Q: One arginine, on a helix of the target, meets all three binding loops of the starting nanobody. The target is a chromosomal replication initiator DnaA C-terminal domain-containing protein from Sphingomonadales.

Target: MLSGSRSHDHGRRKRRMRTLIPVEKLVDGASFMFGMLPEVITGRSRQARIFRARSSVALAARVAGYSYPQIGLQLGRDHKVIMNACDRAEEFYRKDPLFKRRCDMLIGMARNFQEAANDNDPAKENGSAAAGNECAAII

Starting nanobody: QVQLVESGGGLVQVGGSLRLSCVVSGSISGLSRMGWYRQAPGKRREMVADILSPDFINYAGSVKGRFTISRDNAKKTSYLQMNNVKPEDTGVYYCRLDNYGDYWGQGTQVTVSS

Backbone model:
């Protein structure tokens, strides 16, 4: 179809809602990559390896577009706890190559999901899809 | 109290460049998202770009490759570098900060003339 901002792309609504990846899918991705059950990730354990997995979900959700309170609602936590998790995850991201790779995979999953969900939105037409719609198998 | 002040707007010729700045006053902590939105007269406000960090940046498709968002945390400032501007870039540009709350600046006018 049309590839650019043509006149058909008159979806001028200021409140253009981005369809966001469900946090459950980020939890499932982290479950796979960190080798632990989704319930462990969303649970209350403060073990360091579980906190790393949980903080990767919080960071990926934040990057995907969620606010701290929204992530808190999804993970059953106060927004200040989510802020701390994101701060710690950013530190891990800078210092730990494996953690960075895992976060990049979650972020890529979110991007791919959100681009696919928004392909039918005239205001967000996806002209060249090759770079933005990579196969989930690479993740 | 958090307040956002935009600056750098004005008249720019088609194909030209302009740099917008947004200074945040007050305390912000954690991984905040700073963004730029725009609104043409009679139209709804739309997202242009946002940034959490240099690694986590989003752009509207209509500005990819032409606009660059950046931030300087020491100065509590976000920047929107607008290159190769087009008539459709005309509008009021608003800075946004997404942290605990949702904060907006008063806006700065950008007018692209041929």
């Amino acid at each position: 179809m049309l590839s650019g901002s043509r006149s058909h792309d008159h979806g001028r609504r200021k409140r253009r809602m981005r369809t966001l990846i469900p946090v459950e899918k980020l939890v499932d991705g982290a479950s796979f990559m960190f080798g632990m059950l989704p319930e462990v990730i969303t649970g209350r354990s403060r073990q360091a390896r579980i906190f790393r997995a949980r903080s990767s979900v919080a960071l990926a959700a934040r990057v995907a577009g969620y606010s701290y309170p929204q992530i808190g609602l999804q993970l059953g936590r106060d927004h200040k706890v989510i802020m701390n998790a994101c701060d710690r995850a950013e530190e891990f991201y800078r210092k730990d190559p494996l953690f960075k790779r895992r976060c990049d995979m979650l972020i890529g999953m979110a991007r791919n999901f959100q681009e696919a969900a928004n392909d039918n939105d005239p205001a967000k037409e996806n002209g060249s899809a090759a770079a933005g719609n990579e196969c989930a198998a690479i993740i | 109290q958090v307040q956002l002040v935009e600056s750098g707007g004005g008249l720019v010729q088609v194909g030209g460049s302009l740099r917008l700045s947004c200074v945040v006053s007050g305390s912000i902590s954690g991984l905040s998202r700073m963004g730029w939105y725009r609104q043409a007269p009679g139209k709804r406000r739309e997202m242009v770009a946002d940034i959490l960090s240099p690694d986590f940046i989003n752009y509207a498709g209509s500005v990819k490759g032409r606009f660059t968002i950046s931030r300087d945390n020491a100065k509590k400032t976000s920047y929107l570098q607008m290159n190769n501007v087009k008539p459709e870039d005309t509008g009021v540009y608003y800075c946004r900060l997404d942290n605990y709350g949702d904060y907006w600046g008063q806006g700065t006018q950008v007018t692209v003339s041929s």

How do the two fit together?

A: All structures and outcomes here are computed predictions, not laboratory measurements. With each chain numbered sequentially, that arginine is target R62. It forms a salt bridge with binder D98 and also meets binder L31, R33 and L52. Binder F56 rests against target L59, V63, Y93 and I107, and binder Y100 against target H79 and M83. Each nanobody mutant is compared with the parent, the best design so far.

Q: What does N99P do in CDR3?

A: It is predicted to be beneficial, and this mutant becomes the parent. Like asparagine, proline only grazes target R62 and Y68. The pose shifts, however: binder R33 now leans on target R62, and the backbone of binder I57 hydrogen-bonds to target R111. Proline may help by restricting the loop's shape.

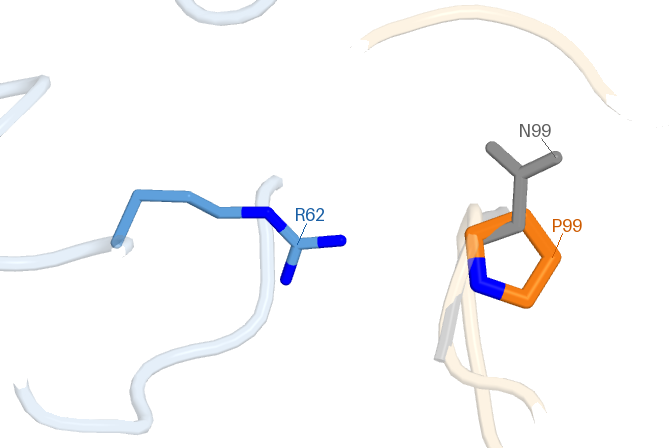
N99P near target R62, the old binder overlaid on the new pose, with the old side chain gray, the new orange and target residues blue. The close-ups each come from a single predicted structure, whose polar contacts are dashed; only those that persist from model to model count as bonds in the text.

Q: What about L31R+S32E+L52Q, across CDR1 and CDR2?

A: Predicted binding is improved, and all three mutations join the parent. R31 keeps leucine's backbone hydrogen bonds to target R62 and Y68, adding packing against Y68 and M83 and a salt bridge to D87. E32, like serine, only brushes target R62. Q52 gives up packing on target V63 but hydrogen-bonds to R62 and Y68. In the shifted pose, binder S53 and F56 reach target E90, while framework contacts with target R18 and E115 disappear. The new polar pairings plausibly help, though no single mutation can take the credit.

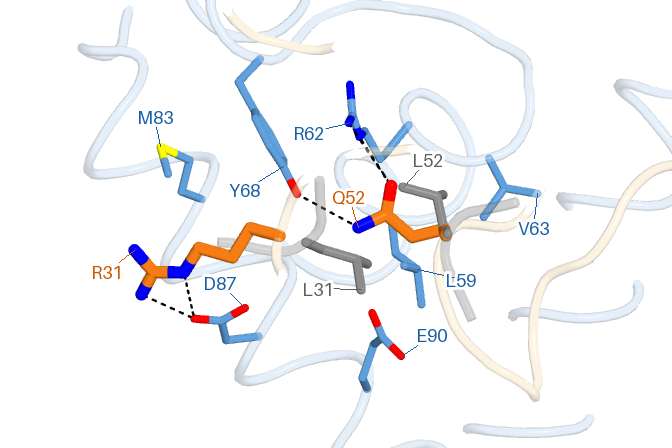
L31R and L52Q with target L59, R62, V63, Y68, M83, D87 and E90.

Q: How does F56L+R96S+Y100F fare?

A: It is predicted to be strongly deleterious. It shrinks F56 in its largely hydrophobic pocket, removes a positive charge near target R16, and strips the hydroxyl from Y100. No reliable pose emerges, so these effects cannot be separated.

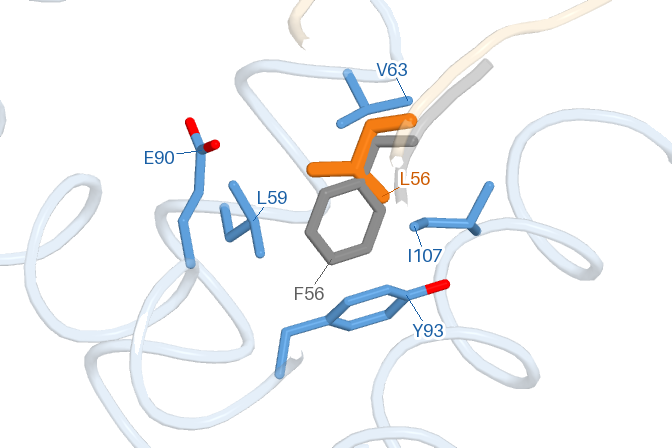
F56L with target L59, V63, E90, Y93 and I107.

Q: And F56W, in CDR2?

A: Predicted binding is greatly reduced. Tryptophan touches the same target residues as phenylalanine, but the pose moves and binder S53 loses its hydrogen bond to target E90. The larger ring may fit only by displacing its neighbors.

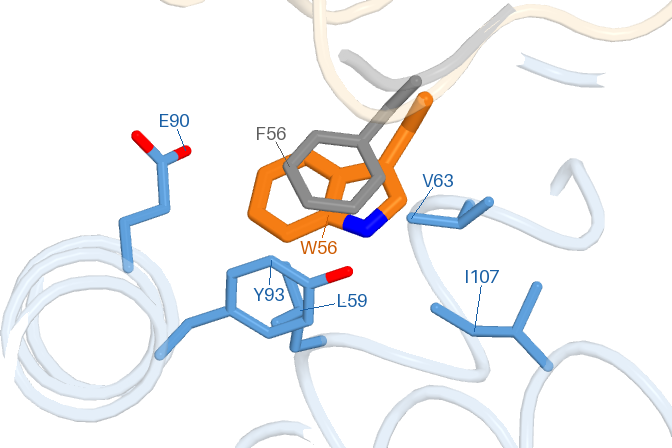
F56W with target L59, V63, E90, Y93 and I107, the old binder overlaid on the new pose.

Q: What happens with R31L+R33S+F56Q?

A: This mutant is predicted to be highly deleterious, and it cannot be placed with confidence. Leucine cannot pair with target D87, serine lacks the reach of R33 toward the backbone of target R62 and G65, and glutamine offers a polar amide to a greasy pocket. Any of these could contribute.

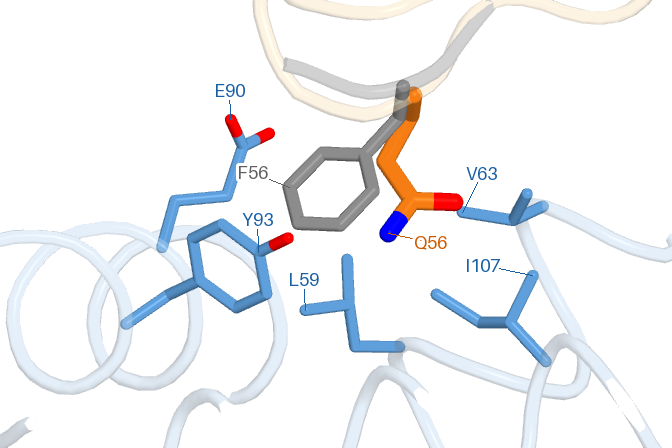
F56Q overlaid on the parent's pose, with target L59, V63, E90, Y93 and I107.

Q: What does G101N do in CDR3?

A: Predicted binding is sharply reduced. Glycine has no lasting target contact, while asparagine just grazes target R15 in a different pose. The contacts do not explain the loss, though the loop may need glycine's flexibility.

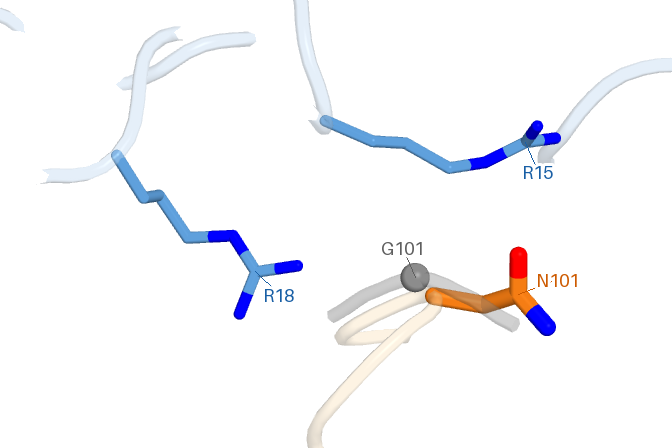
G101N with target R15 and R18, the old binder overlaid on the new pose.

Q: How about D50G+Y100F+Y103A?

A: The combination is predicted to be strongly deleterious, leaving no dependable pose. D50G removes the carboxylate that pairs with target R18, and Y100F alters the ring lying on target H79 and M83. Binder Y103 has no stable target contact to lose. Which mutation matters most is unresolved.

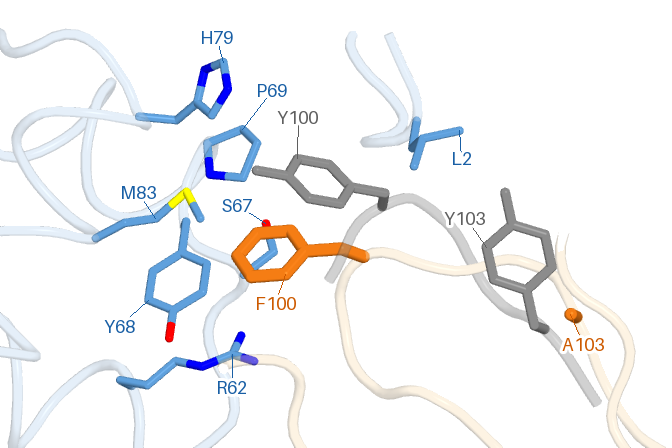
Y100F and Y103A overlaid on the parent's pose, with target L2, R62, S67, Y68, P69, H79 and M83.

Q: And F56L on its own?

A: Predicted binding is greatly reduced, and the pose becomes uncertain. Leucine is hydrophobic but probably cannot fill the pocket as a flat phenyl ring does. Together with F56W, this suggests a narrow tolerance for size and shape.

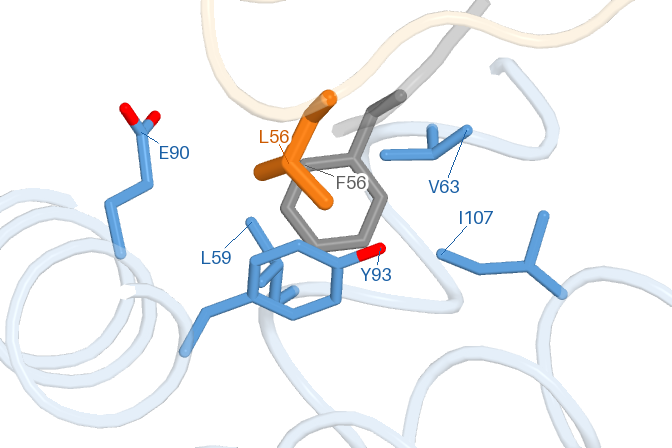
F56L among target L59, V63, E90, Y93 and I107.

Q: What does S53R do, opposite target E90?

A: It is predicted to be very deleterious. Serine hydrogen-bonds to that glutamate, and although arginine offers a complementary charge, the mutant has no trustworthy pose. There may be too little room for so long a side chain.

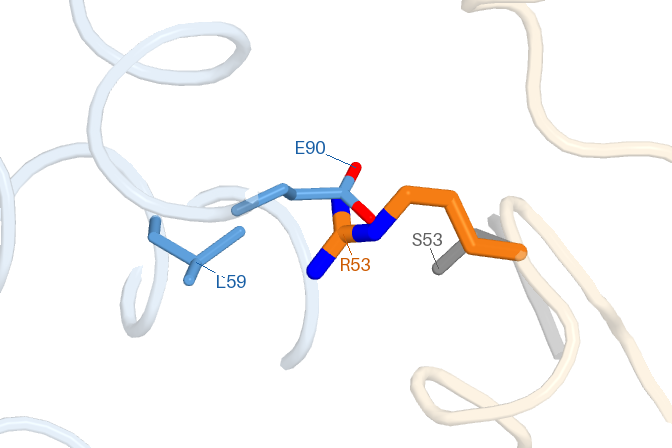
S53R overlaid on the parent's pose, with target L59 and E90.

Q: What about Y100S?

A: Predicted binding is much reduced, with no clear placement on the target. Serine presumably cannot replace the broad aromatic face that tyrosine lays against target H79 and M83.

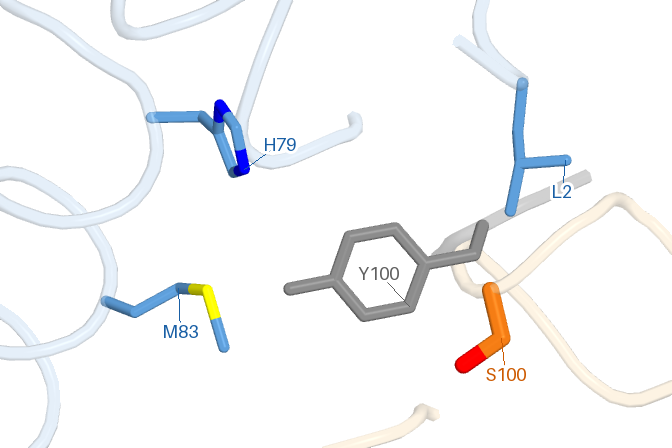
Y100S overlaid on the parent's pose, with target L2, H79 and M83.

Q: How does S53T compare with the parent?

A: It is predicted to be deleterious. Threonine keeps a hydroxyl, yet the pose shifts and the hydrogen bond to target E90 gives way to a glancing contact. The extra methyl may spoil the hydroxyl's aim.

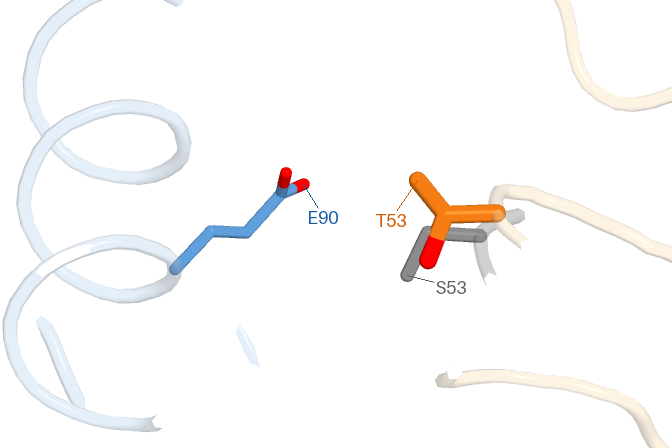
S53T beside target E90.

Q: And F56W+G101Y+Y103I?

A: Predicted binding is greatly reduced. W56 keeps phenylalanine's neighbors, and binder positions 101 and 103 still make no consistent target contact. The shifted pose restores framework contacts with target R18 and E115. However, binder D50 loses its salt bridge to target R18, and target R62 loses its packing with binder R33 and its hydrogen bond with binder Q52. Given its effect alone, F56W could account for the decline.

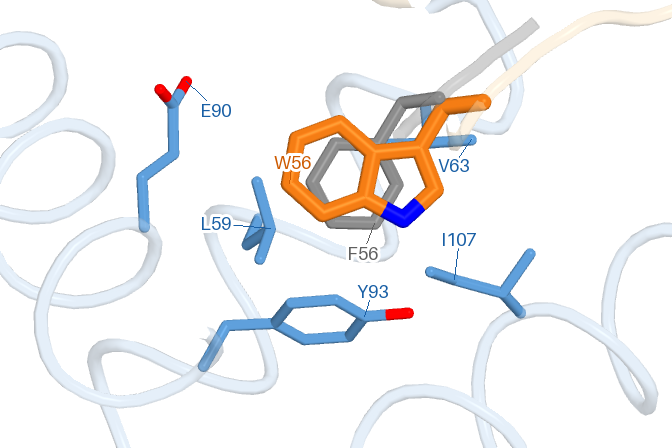
F56W with target L59, V63, E90, Y93 and I107.

Q: What happens with R33P+D55E+N58G?

A: These mutations together are predicted to be strongly deleterious, and no pose is convincing. In the parent, R33 hydrogen-bonds to the backbone of target R62 and G65, D55 rests on target Y93, and N58 hydrogen-bonds to target R111 and the V63 backbone. Proline and glycine lack side-chain hydrogen-bonding groups and could reshape the loops, but no mutation is isolated.

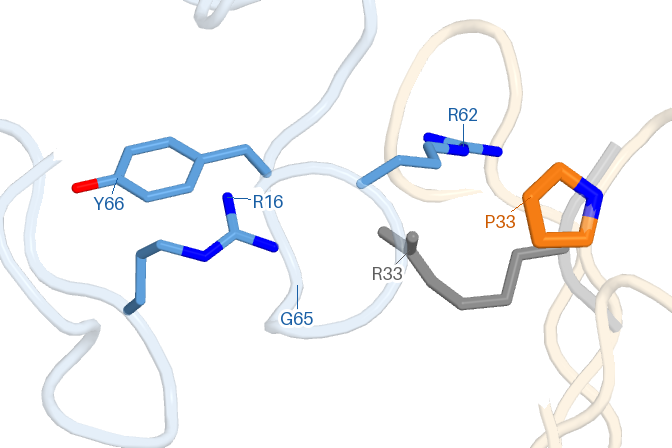
R33P overlaid on the parent's pose, with target R16, R62, G65 and Y66.

Q: What does R31G do?

A: Predicted binding is severely reduced, and the pose is unresolved. Glycine has no side chain to lie along target Y68 and M83 or pair with D87. It may also loosen the backbone that hydrogen-bonds to the target.

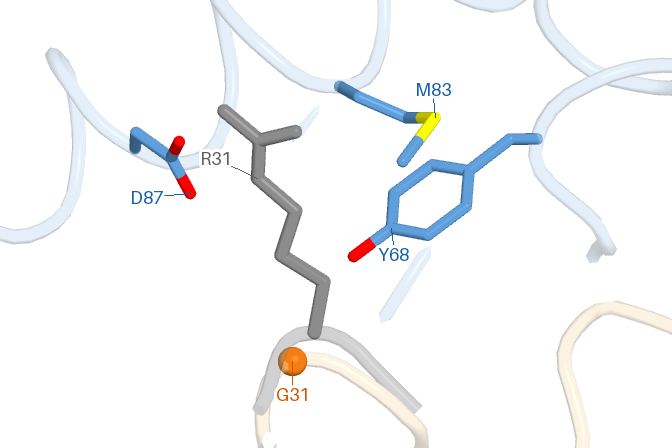
R31G overlaid on the parent's pose, with target Y68, M83 and D87.

Q: And S53G?

A: It is predicted to be deleterious. The hydrogen bond to target E90 disappears, and as the pose shifts, binder Q52 loses its bond to target Y68, although binder R44 gains packing on target A123. With S53R and S53T, this suggests the position needs a small, unbranched side chain bearing a hydroxyl.

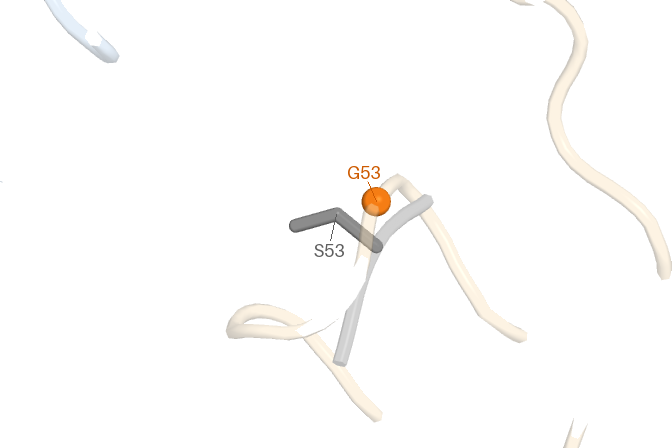
S53G, with the old binder overlaid on the new pose and no target residue near enough to draw.

Q: Which design is best overall?

A: The one carrying L31R+S32E+L52Q+N99P. Its predicted binding is greatly improved over the start, and its interface is modelled with moderate confidence.

Final nanobody: QVQLVESGGGLVQVGGSLRLSCVVSGSISGRERMGWYRQAPGKRREMVADIQSPDFINYAGSVKGRFTISRDNAKKTSYLQMNNVKPEDTGVYYCRLDPYGDYWGQGTQVTVSS

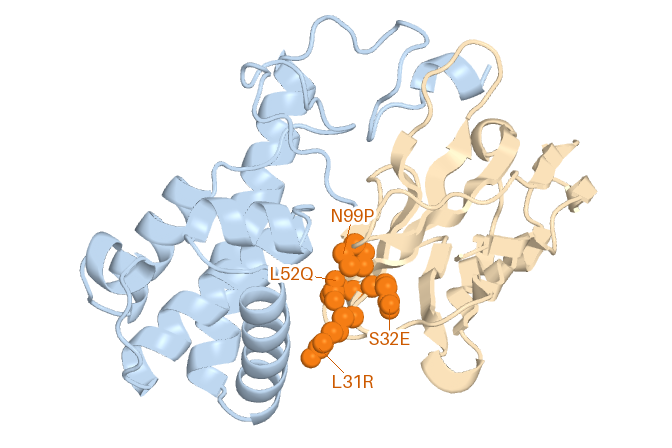
The final complex, target pale blue and binder pale orange, with side chains that differ from the start as orange spheres.

Q: What does this target want from a binder?

A: The predictions favor surrounding target R62 with an acidic D98 and hydrogen bonds from binder Q52, R33 and the backbone at position 31. Arginine suits position 31, reaching along target Y68 and M83 to D87. They also favor phenylalanine at binder position 56 for the hydrophobic pocket, tyrosine at 100 against target H79 and M83, and serine at 53 for target E90. Binder P99 and G101 probably shape CDR3, while D50 and N58 add polar contacts whose individual worth is untested.

The predictions disfavor resizing binder F56 or S53, truncating R31 or Y100, and replacing G101. Even a chemically similar side chain can be a poor substitute where the fit appears this close.